# Minibinder mutations against a YdhG-like domain

The site on this YdhG-like domain-containing protein from Actinomycetota posed a mixed chemical problem. Tyrosine-rich strands and glycine-rich loops lay among charged arginines, so a binder had to cover nonpolar surface while accommodating polar groups. All structures and binding outcomes here came from prediction, and none was measured.

Target sequence: MTDPTDPTAHDVPDDVRAFLDAVEGPTRRRDAQTLLALMRRVTGLPPELHGTIVGFGRYRYEYASGRSGEAPAAAFAPRRANSVVYLMDGTGAHADDLARLGPHRTGTGCLYLTNLAQVDLVVLEKVVADAYAALTAGTYGLRAREGGAAG

Starting binder sequence: MSEKERELERLKRRFFELLDEIKKTPELKKAYRALKRIFERVERGELDFDPFEDMSEEIDVRKLLKMEMGMFMEMTMLLDQMMAIKKELSQ

The two are predicted to dock like this:
Amino acid sequence: MTDPTDPTAHDVPDDVRAFLDAVEGPTRRRDAQTLLALMRRVTGLPPELHGTIVGFGRYRYEYASGRSGEAPAAAFAPRRANSVVYLMDGTGAHADDLARLGPHRTGTGCLYLTNLAQVDLVVLEKVVADAYAALTAGTYGLRAREGGAAG
Amino acid sequence: MSEKERELERLKRRFFELLDEIKKTPELKKAYRALKRIFERVERGELDFDPFEDMSEEIDVRKLLKMEMGMFMEMTMLLDQMMAIKKELSQ
Repeated sequence: MTDPTDPTAHDVPDDVRAFLDAVEGPTRRRDAQTLLALMRRVTGLPPELHGTIVGFGRYRYEYASGRSGEAPAAAFAPRRANSVVYLMDGTGAHADDLARLGPHRTGTGCLYLTNLAQVDLVVLEKVVADAYAALTAGTYGLRAREGGAAG
Repeated sequence: MSEKERELERLKRRFFELLDEIKKTPELKKAYRALKRIFERVERGELDFDPFEDMSEEIDVRKLLKMEMGMFMEMTMLLDQMMAIKKELSQ
């Protein structure tokens, strides 16, 4: 099941491994392994499978009723046409870095990458690391001014 | 009821719990309508799209609080999970 000589395989749950092995297309499968390794490096955490989304870490938020929810602090999804990298602090927060990334498309919280060989992986790792740090710095849930790390 | 069908029902309950929170927030009326429409698409059997992408194209998230981004991410992950289960059940 796990290969102890593979540094990325040690903490990969069986369901995540099976999902990623079943991804169609060699580019998508290779890019998924690249993103897995990248996000494990950034977060220091094992992946978790949420449907077809591979998430790392969690941040908590509160809603007005006092109840709470959580979402992954870093995540990607292999899709047929592209890899999706989720930037839950908003892609606008990363505009300067994304201008240096190479070919991509963005939604407000999504980064779409057709082929990781075409982008600067050092820039991508910085973007993911910055988003992860922003999301884990404090509790989201009171207001932006109260839920931020500084304050 | 199968284990997958029970899981689908749990995901729906959580989705509607969050949708009710959004309904209570007047500033999020457009988000409420968008999420309802996306849920209806999933119920009709549209299973080959990214609900987070569709959501983010309809809402000006530049003005959202970080808490609201977390809610939207969780809700779209719930939809994605429901879509995955529905695909398995249709086989």

The 91-residue binder initially met the target mainly through helices 1 and 4. Each candidate added binder mutations to the template, the best design up to that point.

## 1. L18W and M69D

Binder Leu18, in helix 1, lay against target Tyr63, and binder Met69, in helix 4, against target Met88. In this variant, predicted recognition of the target was far poorer than in the template. No reliable bound arrangement emerged. A bulky indole may have crowded the tyrosine, or aspartate may have been poorly solvated beside methionine.

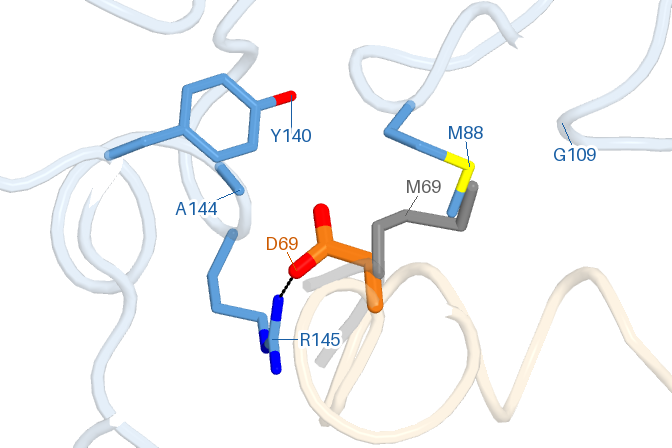
M69D near target Met88 and Gly109, with the old side chain gray, the new one orange and target residues blue. These views use one predicted model apiece and draw its polar contacts as dashes; the text counts only contacts that most of the models share.

## 2. M67E and D80H

In helix 4, Met67 contacted target Tyr61 and Gly141, while Asp80 hydrogen-bonded to target Thr52. Set against the template, this variant was a stronger predicted binder, and both mutations were kept. Binder Glu67 lay against target Tyr63, while His80 contacted target Ile53 and hydrogen-bonded to target Arg79. Histidine's combination of a ring and polar atoms plausibly suited this mixed patch, although neither mutation was tested alone.

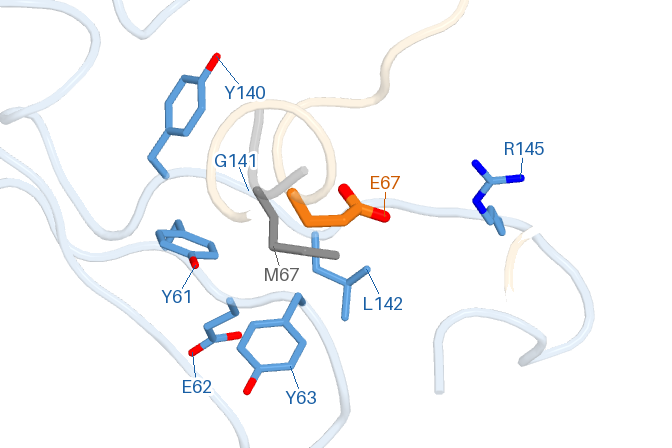
M67E among target Tyr61, Tyr63, Tyr140 and Gly141.

## 3. G70R and M71F

The backbone of binder Gly70 hydrogen-bonded to target Tyr61, and neighbouring Met71 rested on target Tyr61 and Tyr63. Under these helix 4 mutations, the modelled interface became much weaker. The binder could not be placed with confidence. Arginine in place of glycine, together with a rigid ring, may have prevented the helix from approaching the tyrosines closely.

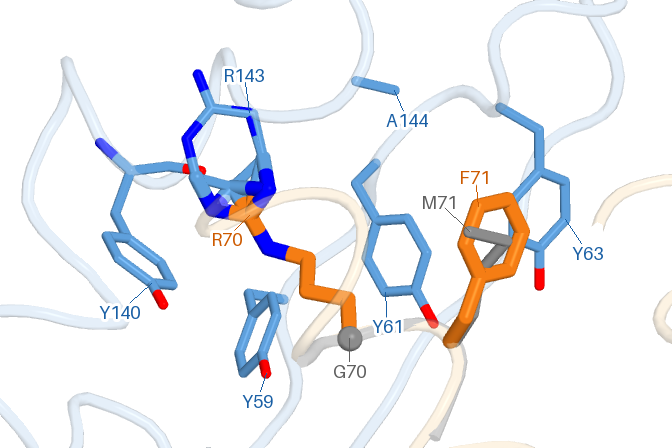
G70R and M71F near target Tyr59, Tyr61 and Tyr63.

## 4. R33E and A84S

Arg33, in helix 2, had no persistent target contact, while Ala84, in helix 4, touched target Gly51. Here, predicted binding deteriorated. Glu33 also stayed clear of the target, and Ser84 retained the glycine contact, which binder Gln81 joined. The contacts did not explain the decline.

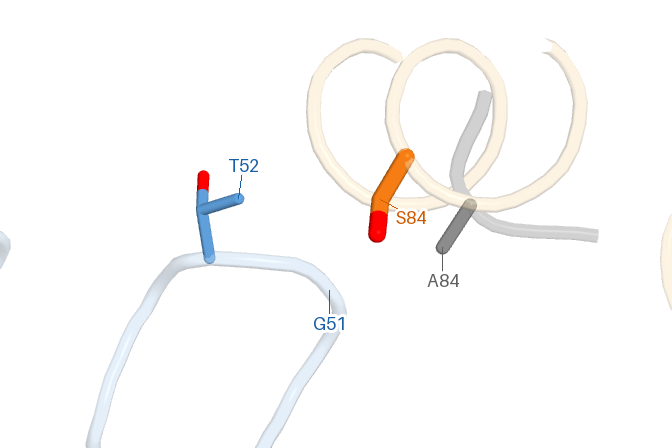
A84S beside target Gly51 and Thr52.

## 5. T25V and M71F

Binder loop residue Thr25 grazed target Arg145, and Met71 lay against target Tyr61 and Tyr63. The variant's computed hold on the target was much weaker. Val25 made no lasting contact. Phe71 retained both tyrosines, but binder Glu67 lost target Tyr63 and Met77 lost target Ile53, suggesting that the ring may have unsettled helix 4.

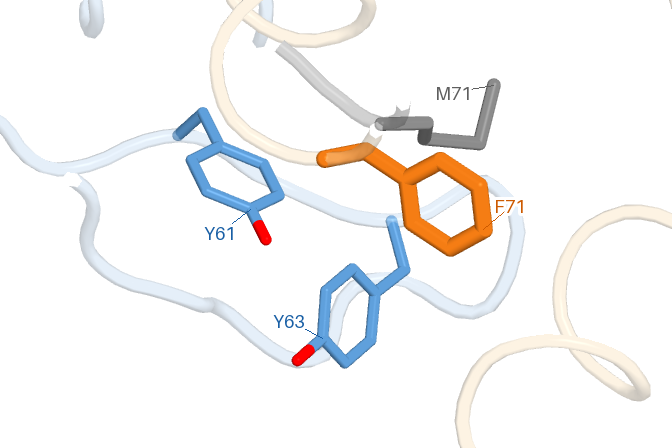
M71F beside target Tyr61 and Tyr63.

## 6. D50E and M71F

Binder loop residue Asp50 had no regular partner on the target, whereas Met71 contacted target Tyr61 and Tyr63. Predicted recognition was poorer than in the template. The longer Glu50 formed a salt bridge with target Arg79 and a hydrogen bond to target Tyr86. However, the binder shifted, and although Phe71 kept both tyrosines, binder Arg14 and Glu67 lost their interactions with target Tyr63. M71F had now accompanied declines with different partners, which implicated it without isolating it.

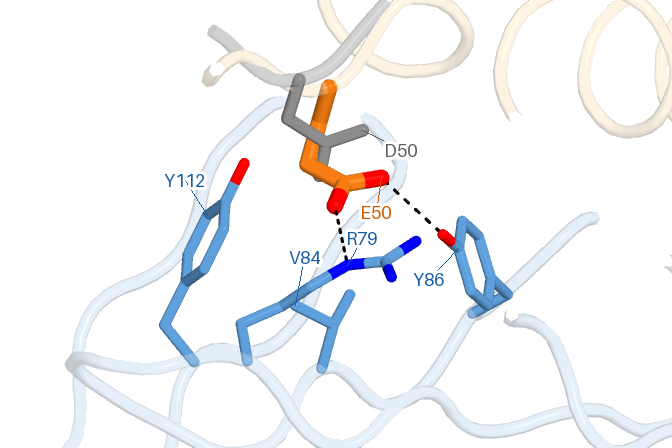
D50E near target Arg79 and Tyr86, with the old binder laid onto the new pose.

## 7. K24T and E68W

Lys24, in helix 1, sat near the like charge of target Arg67, while Glu68, in helix 4, formed a salt bridge with target Arg145. Compared with the template, this candidate was a weaker predicted binder. Neither new residue engaged the target consistently, and the binder moved, losing contacts with target Thr108, Cys110 and Tyr140. Loss of the salt bridge probably outweighed any relief from repulsion.

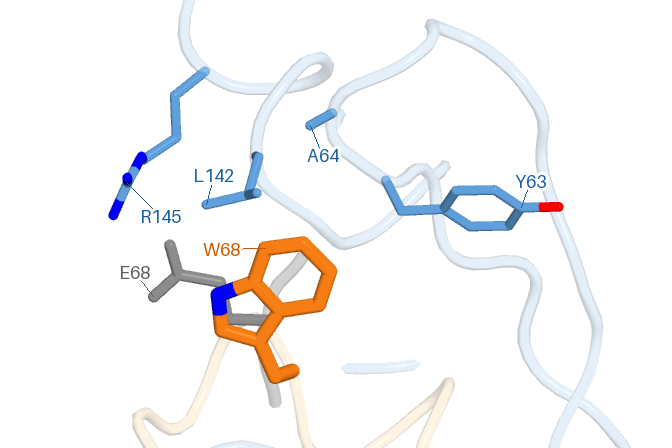
E68W near target Leu142 and Arg145.

## 8. E21T and E74A

Glu21, in helix 1, contacted target Tyr63 and paired with target Arg67. Glu74, in helix 4, touched and hydrogen-bonded to target Tyr61. With these mutations the modelled interface became stronger, and both entered the template.

The binder settled into a new position, with Thr21 against target Ala64 and Leu142, and Ala74 against target Tyr61. Binder Glu17, Leu18 and Glu67 gained contacts with target Tyr63, Tyr61 and Tyr140, respectively, although Arg14 lost hydrogen bonds. Smaller, uncharged side chains may have allowed a closer fit around the tyrosines.

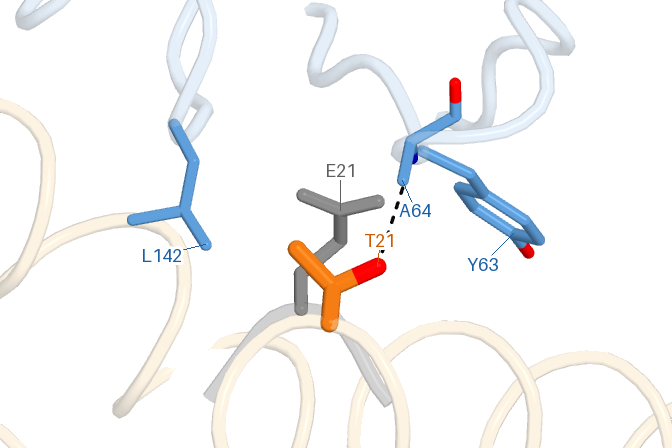
E21T near target Tyr63, Ala64 and Leu142, with the old binder laid onto the new pose.

## 9. S56A and H80E

Ser56, in helix 3, hydrogen-bonded to target Thr108. Binder His80 contacted target Thr52 and Ile53 and hydrogen-bonded to the backbone of target His50 and Thr52. Predicted binding deteriorated sharply. Ala56, lacking a hydroxyl, lost its contact, and Glu80 instead engaged target Arg79 and Tyr86 as the binder shifted. The new salt bridge apparently could not replace the original polar anchors.

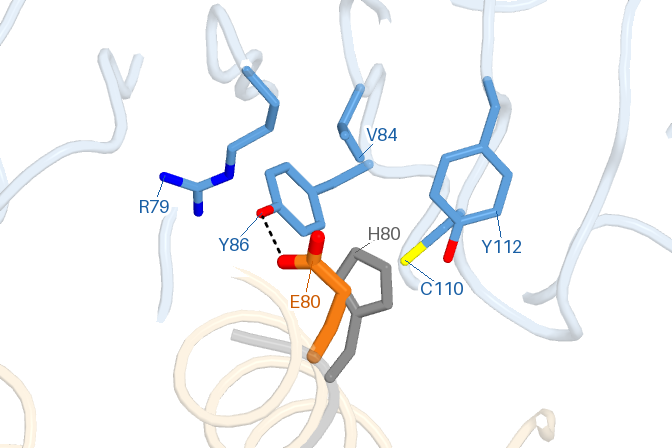
H80E near target Arg79 and Tyr86, with the old binder laid onto the new pose.

## 10. E53Y and M73V

Glu53, in helix 3, only brushed target Tyr112, whereas Met73, in helix 4, lay against target Met88 and Gly109. The binder's predicted hold was far weaker, and no dependable complex was obtained. Valine, shorter and less favorable in helices, may have left a gap at target Met88, though the added tyrosine could also have interfered.

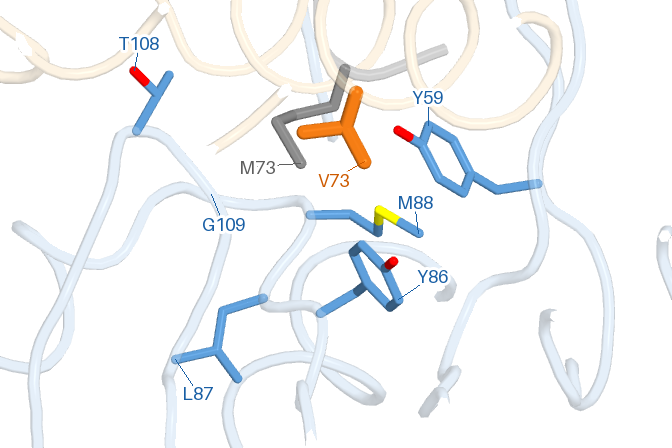
M73V near target Tyr86, Met88 and Gly109.

## 11. T25V and V61T

In the binder's loops, Thr25 lightly touched target Leu142, and Val61 rested on target Thr108. Predicted recognition improved over the template, and both mutations were carried forward. Val25 made only glancing contact with target Leu142 and Arg145, and Thr61 kept target Thr108. Binder Glu27 and Leu65 gained contacts with target Arg145 and Ala144, respectively, so these swaps of similar shape may have adjusted the loops. The result also suggested that T25V was not the main liability in candidate 5, although the template had since changed.

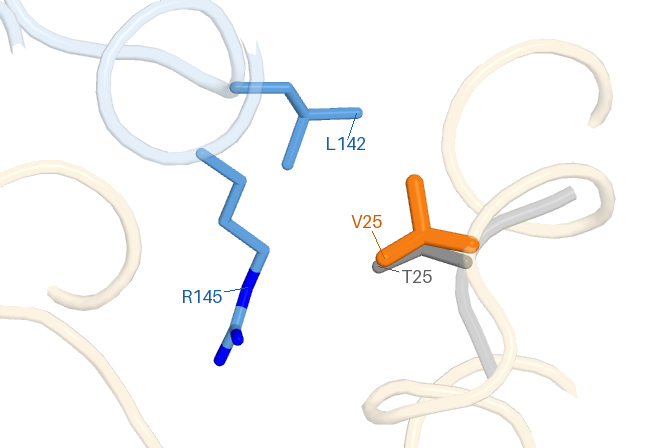
T25V beside target Leu142 and Arg145.

## 12. R14Q and T61I

Arg14, in helix 1, lay against target Tyr63, and binder Thr61 against target Thr108. This variant was a far weaker predicted binder than the template. Gln14 scarcely reached the tyrosine, and binder Glu17 and Thr21 lost interactions with it. Ile61 retained target Thr108, but binder Ser56 lost target Gly107. Arginine's reach may have supported the tyrosine cluster, and isoleucine may have been too large for the loop.

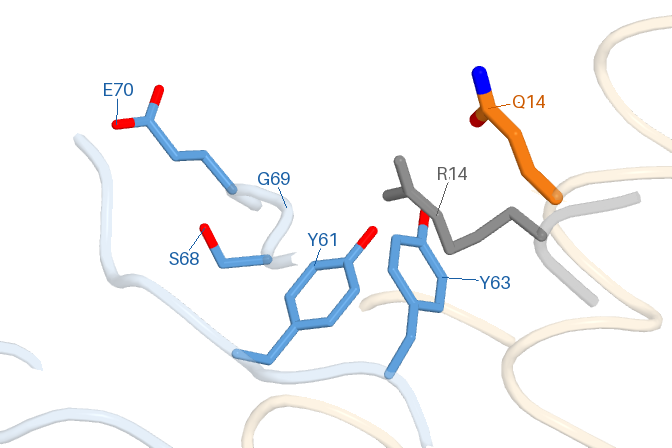
R14Q near target Tyr61, Tyr63 and Ser68.

## 13. L18E and A74K

Binder Leu18 contacted target Tyr61 and Tyr63, and Ala74 also lay against that Tyr61. Under these mutations, the computed interface became much weaker. Both new side chains made only marginal contacts, and the binder shifted, separating its Arg14 and Glu17 from target Tyr63. Long, charged groups probably fitted this aromatic surface poorly, consistent with the earlier gain when Glu74 and Glu21 were shortened.

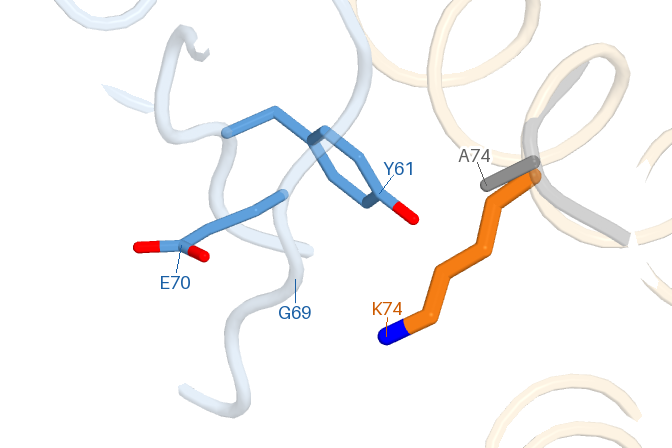
A74K near target Tyr61, Gly69 and Glu70, with the old binder laid onto the new pose.

## 14. M55Y and E67A

Met55, in helix 3, had no sustained target contact. Binder Glu67 touched target Tyr140, Ala144 and Gly151 and shared a backbone hydrogen bond with target Gly141. Predicted binding deteriorated greatly. Tyr55 remained unengaged, Ala67 kept only target Tyr140, and binder Ser56 lost its hydrogen bonds to target Thr108. Alanine was probably too short to fill the site, although tyrosine may have disturbed helix 3.

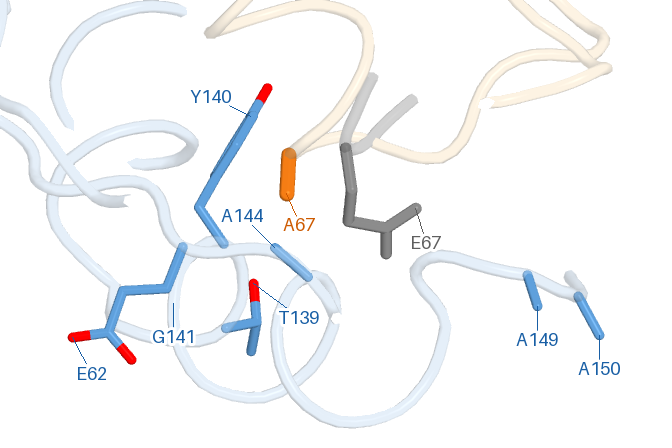
E67A near target Tyr140, Gly141 and Ala144.

## 15. E27K and H80F

Binder loop residue Glu27 contacted target Arg145, while His80 lay against target Thr52 and Ile53 and hydrogen-bonded to the nearby target backbone. The modelled hold on the target was much weaker. Lys27 lost the arginine, plausibly through charge repulsion. Phe80 preserved the nonpolar contacts but could not form the hydrogen bonds, suggesting that a ring alone was insufficient.

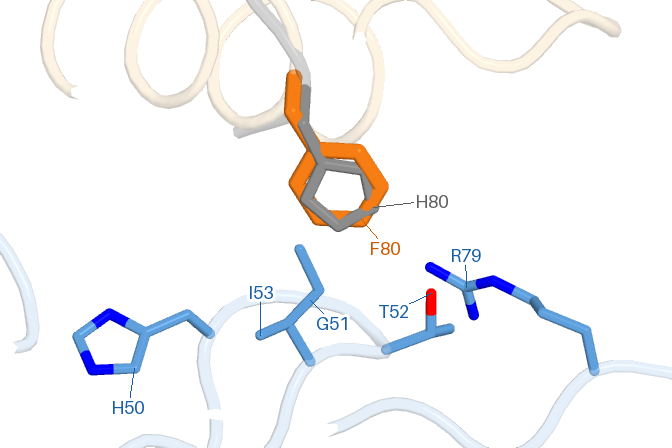
H80F near target His50, Thr52 and Ile53.

## Final design and requirements of the site

Candidate 11 was the best overall, carrying E21T, T25V, V61T, M67E, E74A and D80H. It was predicted to bind far better than the starting design, with a confidently modelled interface.

Final binder sequence: MSEKERELERLKRRFFELLDTIKKVPELKKAYRALKRIFERVERGELDFDPFEDMSEEIDTRKLLKEEMGMFMAMTMLLHQMMAIKKELSQ

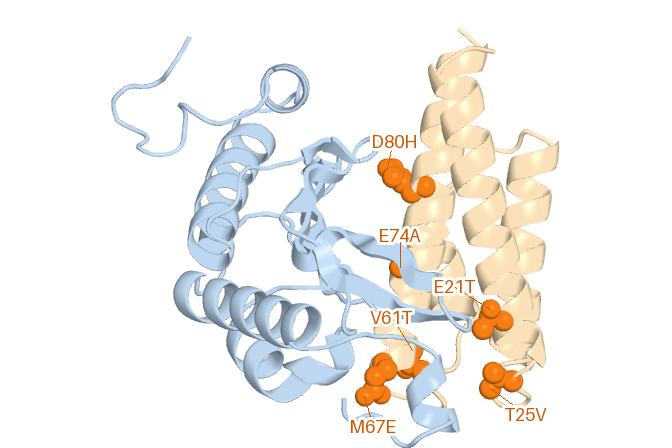
The final complex, with the target pale blue, the binder pale orange and side chains differing from the start as orange spheres.

Because mutations came in pairs, preferences at single positions remained inferences. Around target Tyr61 and Tyr63, the predictions favored long Arg14, hydrogen-bonding Glu17, aliphatic Leu18, and compact Thr21 and Ala74 on the binder. Along helix 4, they favored tiny Gly70 and flexible methionines at 69, 71, 73 and 77, the last two covering target Met88.

The favored polar anchors were binder Ser56 at target Thr108, Glu67 beside target Tyr140 and Gly141, Glu68 paired with target Arg145, and His80 at the target backbone around Thr52. Binder Phe52 covered target Ile53, Tyr86 and Cys110, and the best model had small branched residues at loop positions 25 and 61.

The predictions disfavored variants with added bulk at binder positions 18, 61, 70 or 71, charge at 18, 69 or 74, shorter side chains at 14, 67 or 73, or lysine facing target Arg145. They also disfavored giving up established hydrogen bonds, even in exchange for a new salt bridge.